Side-chain swaps in a nanobody against a DUF6291 domain

An isoleucine on one of the target's helices offered a patch of bare hydrocarbon among charged and polar neighbours. The target was a DUF6291 domain-containing protein from an uncultured Flavonifractor species, and the binder was a 116-residue nanobody. Every structure and outcome here reflects how a predictive model saw the interface, and none was measured at the bench.

Target sequence: MSREKRPAYFRFFLEACDLISILDVESAGRVIQAVSAYFSDNIEPRDLSKNERTVFNRLGRDVDKSFSDYEAAVTYGKQGADKRHGGRKS

Starting nanobody: QVQLVESGGGLVQPRGSLRLSCAASGFVGDLYLVSWYRQAPGKEREMVSTIALELGLTNYSDSVKGRFTISRDNAKNTVYLHMNSLKPEDTAVYYCNAKTLSEEPWGQGTQVTVSS

Modelled complex:
Amino acid sequence: MSREKRPAYFRFFLEACDLISILDVESAGRVIQAVSAYFSDNIEPRDLSKNERTVFNRLGRDVDKSFSDYEAAVTYGKQGADKRHGGRKS
Amino acid sequence: QVQLVESGGGLVQPRGSLRLSCAASGFVGDLYLVSWYRQAPGKEREMVSTIALELGLTNYSDSVKGRFTISRDNAKNTVYLHMNSLKPEDTAVYYCNAKTLSEEPWGQGTQVTVSS
Repeated sequence: MSREKRPAYFRFFLEACDLISILDVESAGRVIQAVSAYFSDNIEPRDLSKNERTVFNRLGRDVDKSFSDYEAAVTYGKQGADKRHGGRKS
Repeated sequence: QVQLVESGGGLVQPRGSLRLSCAASGFVGDLYLVSWYRQAPGKEREMVSTIALELGLTNYSDSVKGRFTISRDNAKNTVYLHMNSLKPEDTAVYYCNAKTLSEEPWGQGTQVTVSS
């Protein structure tokens, strides 16, 4: 994916902080690296334990949300620009 | 907004069992984490067990692992702490804590006393 036509960030909510804290340090590290690779490169992790996979899947929803929010913002901004531009010419 | 009420504490003999309940009421829709803590006289409050409600992920302190089990009944908005093989060292006030998106309520506590 091109770096300029995608979200530059995703949100890391308080719930995510609490969920990561349930895991031990090594598991938390693996999950964070997996989430980063998923967000950055769309890589599906292959080597997570059951508990690590559970937390990864939950955080993955926040990553997916960042992509859908980006698409919505692009559409809204384009609609708003078209409306404002047309109205002001008239 | 969310209220927590603990119950099930009492006096029990060593190697006995108790079940604590943490009943949640009020605006419970975004409740995602419930924990049991305990505090013995003169000691710091310590985590005993935690459950992530939707995910079912659980954790236990080393001092209770293998003896205590945390579980939930979503139909009643209740989390349980099943305590087995109780020891005098488990004597404490047990507190329920919950986390929502906006608040972190605590219960009033329930006394557990394991006689020596």

Numbering runs sequentially along each chain, not by an antibody scheme. At the start, the nanobody's CDR2 loop set Thr50 against that isoleucine, the target's Ile22. Leu57 touched the target's Ile22 and Asn51, and Leu55 lay across its Leu19, Thr54 and Arg58. Tyr32 in CDR1 touched the target's Glu15 and hydrogen-bonded to its Asp18, which also formed a salt bridge with Lys99 in CDR3. Each trial was compared with the parent, the best design up to that point.

Trial 1. A52H and L57V in CDR2 came together with L101R in CDR3, and computed binding went up. His52 rested against the target's Leu19 and Ile22, which alanine had only grazed. Val57 kept leucine's contacts and added the target's Leu19, Thr54 and Val55. Arg101 formed a salt bridge with the target's Glu15, where leucine had held nothing steadily, and the binder's Leu33 now reached Ile22. No single swap could claim the gain, and all three entered the new parent.

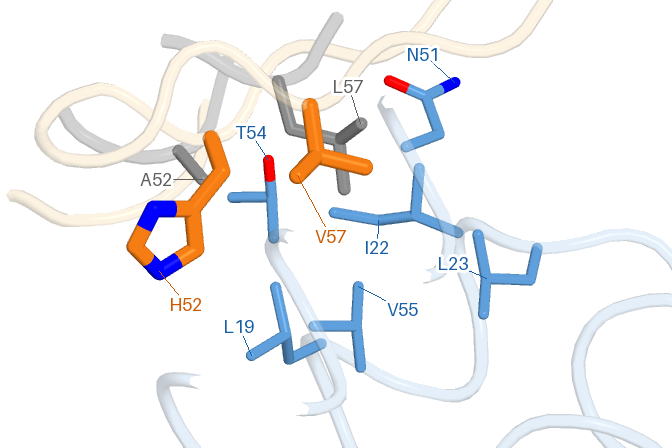
L57V and A52H near the target's Leu19, Ile22, Asn51, Thr54 and Val55, with old side chains gray, new ones orange and target residues blue. Throughout, dashed lines are the polar contacts of just the one model drawn; only those that persist from model to model count as bonds in the text.

Trial 2. With V57M, computed binding went down sharply. Valine had nestled among the target's Leu19, Ile22, Asn51, Thr54 and Val55, but the methionine variant could not be placed reliably. A longer side chain may have been hard to fit there. The parent kept Val57.

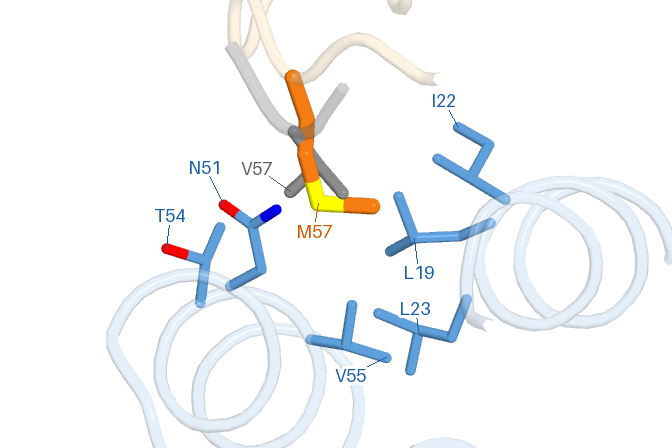
V57M beside the target's Leu19, Ile22, Leu23, Asn51, Thr54 and Val55.

Trial 3. T58D, in CDR2, sent computed binding up by a wide margin. Thr58 had hydrogen-bonded to the target's Asn51 through its backbone. Asp58 kept that bond and added another to the same residue. A carboxylate is a good acceptor for an asparagine amide, and the extra bond probably steadied the loop. This design became the parent.

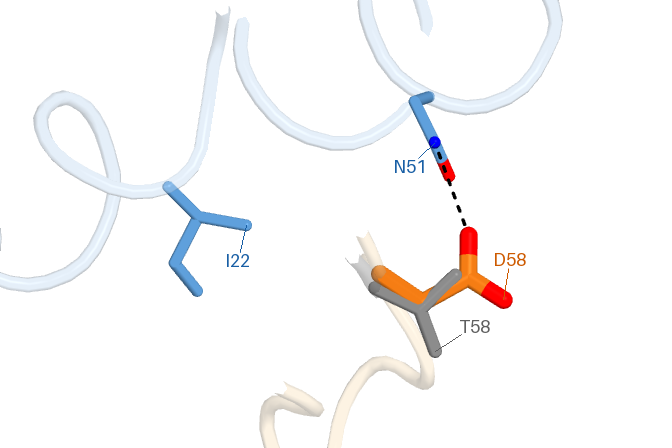
T58D with the target's Ile22 and Asn51.

Trial 4. Computed binding went up with L33I, in CDR1. Leucine had touched only the target's Ile22, while isoleucine touched Asp18 as well. The two side chains are isomers, so the benefit probably came from shape, with isoleucine branching closer to the backbone. Ile33 was carried forward.

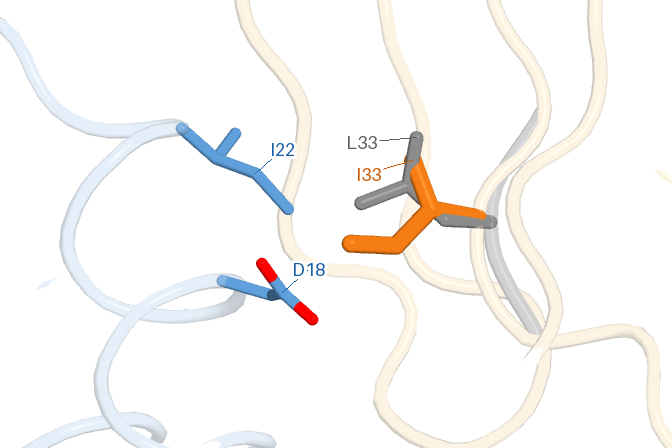
L33I next to the target's Asp18 and Ile22.

Trial 5. V57M was tried on the updated parent, and computed binding went down steeply. This time there was a pose to inspect: methionine gave up the target's Leu19 and reached Leu23. Elsewhere, the binder's Leu55 lost contact with Arg58, its Asp58 lost the added bond to Asn51, and its Lys99 no longer lay against Asp18. The extra length seemed to unsettle the wider interface, and the swap was dropped.

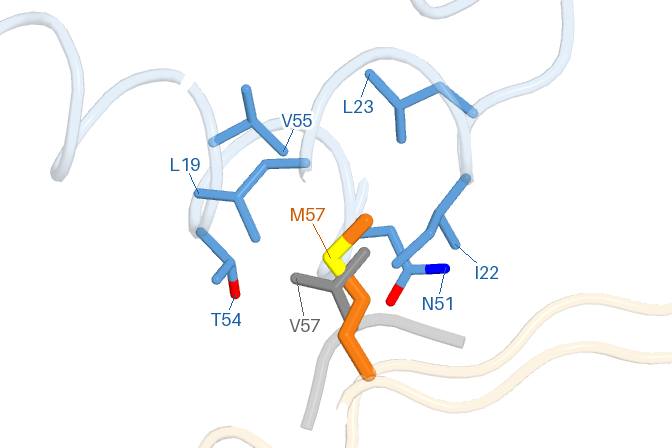
V57M among the target's Leu19, Ile22, Leu23, Asn51, Thr54 and Val55.

Trial 6. N59I, in CDR2, brought computed binding far down. Asn59 had leaned on the target's Ile22 while hydrogen-bonding to that residue's backbone and to Asp24. Isoleucine, with no polar group on its side chain, kept only the packing. The binder's Val57 also lost Ile22, and its Asp58 lost the added bond to Asn51. The amide had probably helped hold this stretch in place, and it stayed in the parent.

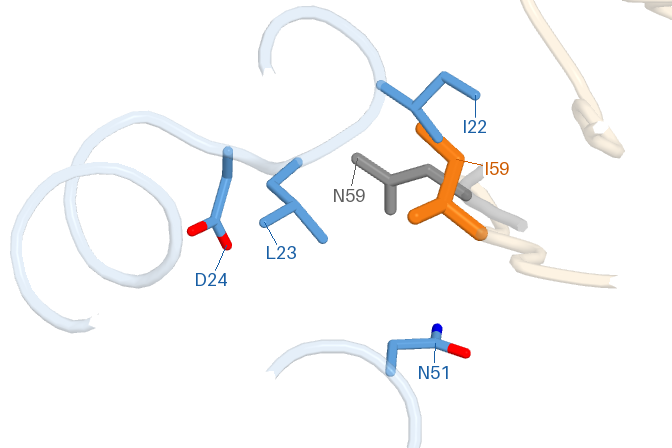
N59I with the target's Ile22, Leu23, Asp24 and Asn51.

Trial 7. L55F left computed binding about level. Phenylalanine kept leucine's contacts with the target's Leu19, Thr54 and Arg58 and added Glu15. However, the binder's Glu54 came near the like-charged Glu15, and the target's Asp18 lost its hydrogen bond from Tyr32 and its packing with Lys99. Gains and losses may have cancelled. Leu55 remained.

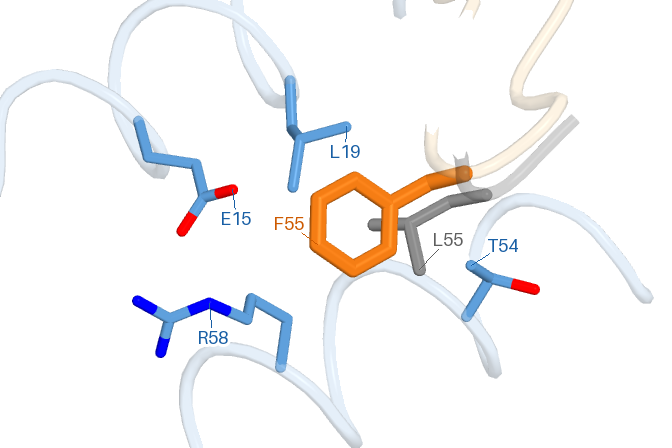
L55F against the target's Glu15, Leu19, Thr54 and Arg58.

Trial 8. After T50D, computed binding went a long way down. Thr50 had rested against the target's Ile22, and with aspartate no dependable pose emerged. A likely reason was the cost of stripping water from a carboxylate beside a hydrocarbon that could offer nothing in return. Threonine was retained.

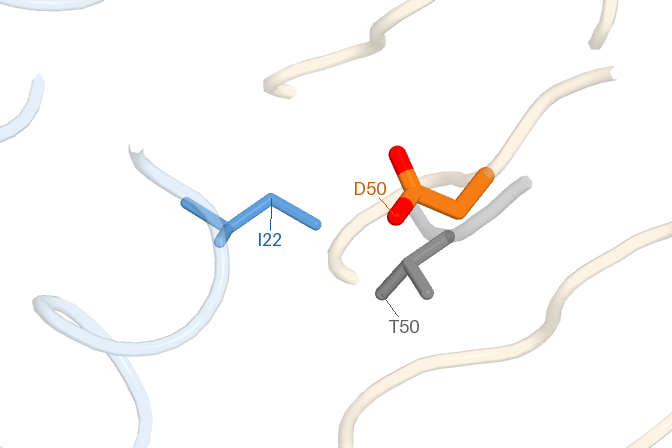
T50D beside the target's Ile22.

Trial 9. R101F made little difference to computed binding. Arginine's salt bridge with the target's Glu15 gave way to simple contact with the phenyl ring. Either the ring made up for the ion pair or the pair had been worth little. The parent was unchanged.

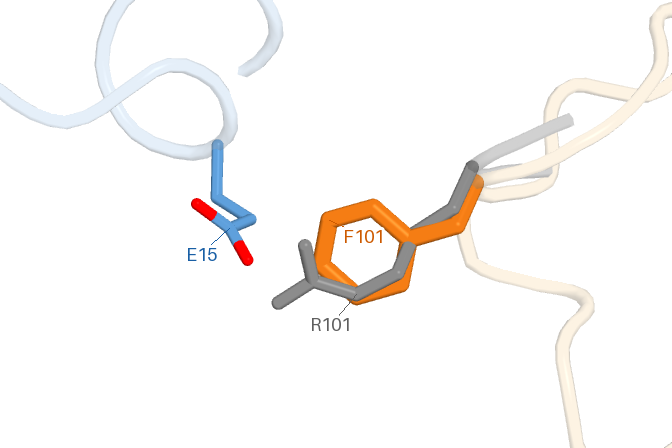
R101F near the target's Glu15.

Trial 10. Computed binding held roughly steady with R101H. In place of the salt bridge, histidine lay against the target's Glu15 and hydrogen-bonded to it. A shorter polar partner apparently served about as well, and Arg101 stayed.

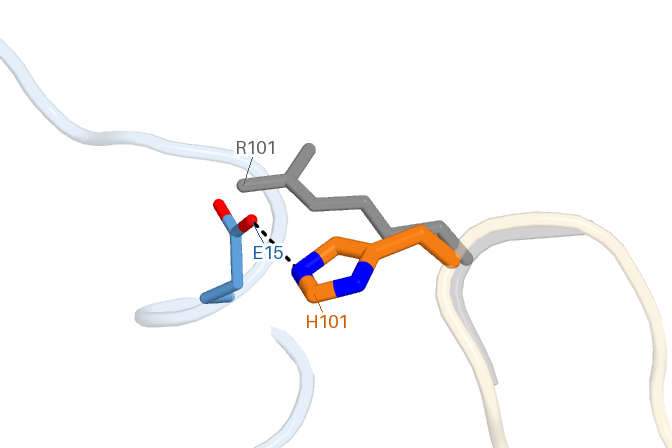
R101H with the target's Glu15.

Trial 11. Y32L, H52I and L55F were combined, and computed binding went down heavily. Leu32 made no lasting contact, forfeiting tyrosine's hydrogen bond and packing with the target's Asp18. Ile52 added Asp18 to histidine's contacts, while Phe55 matched leucine's. The binder's Ile33 lost Ile22, its Val57 lost Leu19, and its Lys99 no longer lay against Asp18. Since L55F alone had been neutral, suspicion fell on the other two swaps or on the combination. None was kept.

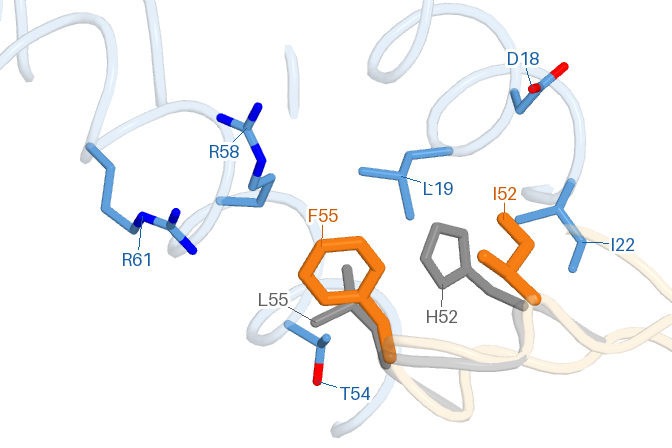
L55F and H52I near the target's Asp18, Leu19, Ile22, Thr54, Arg58 and Arg61.

Trial 12. I33L, H52E and G56D together drove computed binding down substantially. Leu33 gave up the target's Asp18, Glu52 touched Leu19 and Ile22 as histidine had, and Asp56, like glycine, only brushed Asn51. The binder's Lys99 lost its packing with Asp18. Undoing trial 4 probably cost something, as might an acid beside two hydrophobic residues, but the shares could not be separated. The parent stood.

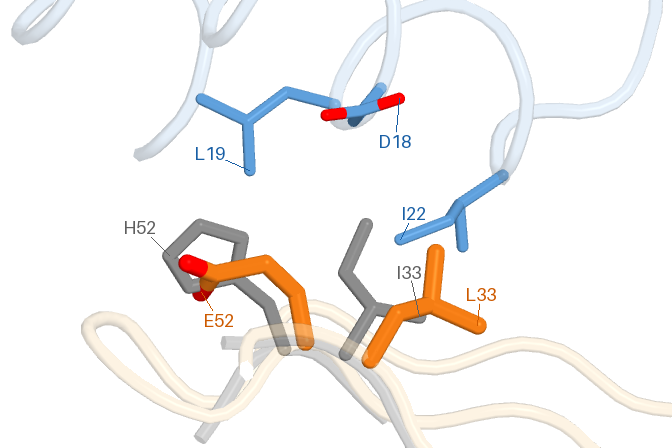
H52E and I33L by the target's Asp18, Leu19 and Ile22.

Trial 13. With R101A, computed binding scarcely moved. Alanine lost the salt bridge to the target's Glu15 and made no stable contact of its own. With nothing there to compensate, the ion pair seemed to have contributed little, perhaps because water competed for both charges. The parent kept arginine.

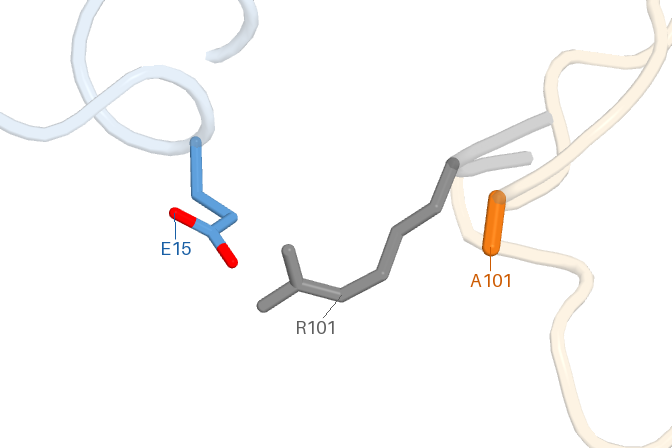
R101A near the target's Glu15.

Trial 14. V57Q took computed binding down sharply. Valine's contacts, including the target's Leu19, Ile22 and Val55, gave way to a complex that could not be modelled with confidence. Glutamine is long like methionine and polar too, so it probably suited this snug, largely hydrophobic spot poorly. Val57 remained.

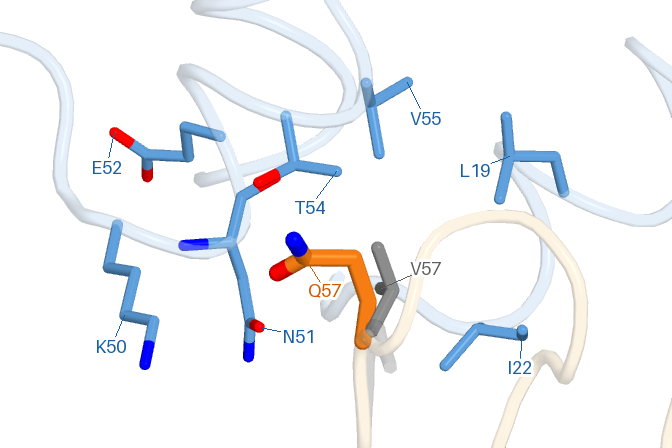
V57Q laid onto the parent's pose, with the target's Leu19, Ile22, Asn51, Thr54, Val55 and nearby residues.

Trial 15. R101Y kept computed binding much the same. Tyrosine rested against the target's Glu15 without a salt bridge, as phenylalanine had. This fitted the picture of a permissive position, and the parent did not change.

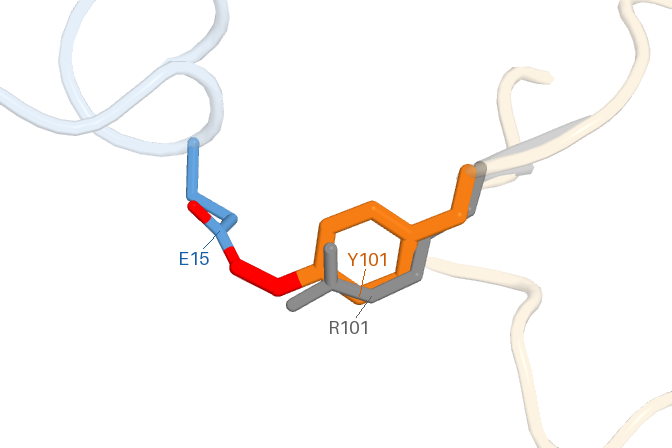
R101Y beside the target's Glu15.

Trial 16. On swapping in N59M, computed binding went down. Methionine still touched the target's Ile22, but asparagine's hydrogen bonds to the Ile22 backbone and to Asp24 were gone. The fall was smaller than with isoleucine, perhaps because a flexible chain disturbed its neighbours less. Asn59 was kept.

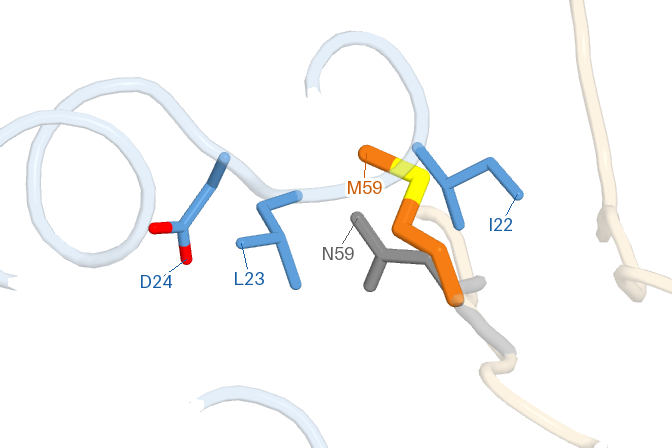
N59M with the target's Ile22, Leu23 and Asp24.

Trial 17. L55K moved computed binding down. Lysine held the target's Leu19 but lost Thr54 and Arg58, and it brought a positive charge near the target's Arg61. The binder's Tyr32 and Lys99 suffered the same losses at Asp18 as in the neutral L55F trial, so repulsion and reduced packing were the likelier causes. The swap was not adopted.

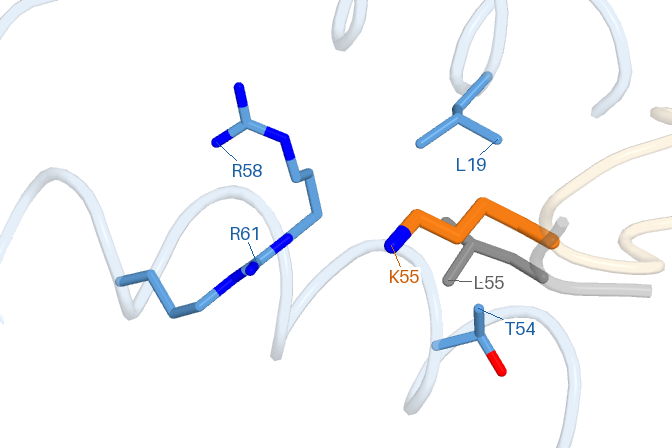
L55K near the target's Leu19, Thr54, Arg58 and Arg61.

The best design overall came from trial 4 and carried L33I, A52H, L57V, T58D and L101R. Its computed binding was far above that of the start, and its interface was predicted with confidence.

Final nanobody: QVQLVESGGGLVQPRGSLRLSCAASGFVGDLYIVSWYRQAPGKEREMVSTIHLELGVDNYSDSVKGRFTISRDNAKNTVYLHMNSLKPEDTAVYYCNAKTRSEEPWGQGTQVTVSS

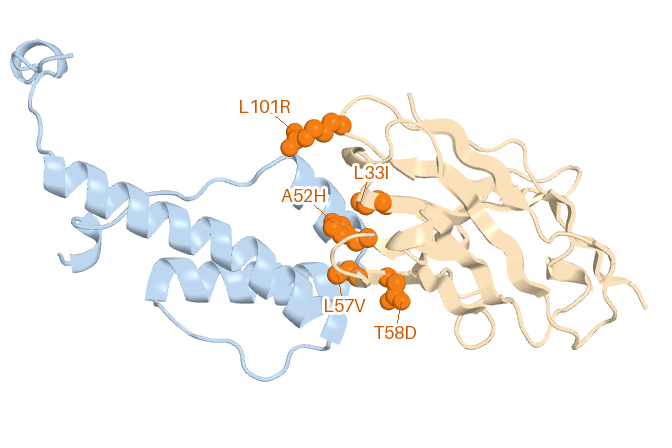
The whole final complex, with the target pale blue, the binder pale orange and side chains that differ from the start as orange spheres.

The predictions favored a binder that covered the target's Leu19 and Ile22 with close-fitting side chains, mostly from CDR2. That meant compact, branched valine at binder position 57, isoleucine at 33, threonine at 50 and a hydrophobe, leucine or phenylalanine, at 55. His52 shared this patch, though it was never tested alone.

Around the patch, the predictions favored specific hydrogen bonds, from the binder's Asp58 to the target's Asn51 and from its Asn59 to the Ile22 backbone and Asp24. The binder's Tyr32 and Lys99 engaged Asp18, and framework Lys65 paired with Asp24, but their individual worth was not isolated. Position 101 accepted every replacement tried for arginine. The choices to avoid, by these predictions, were long side chains at 57, an acid at 50, a hydrophobe at 59 and a positive charge at 55.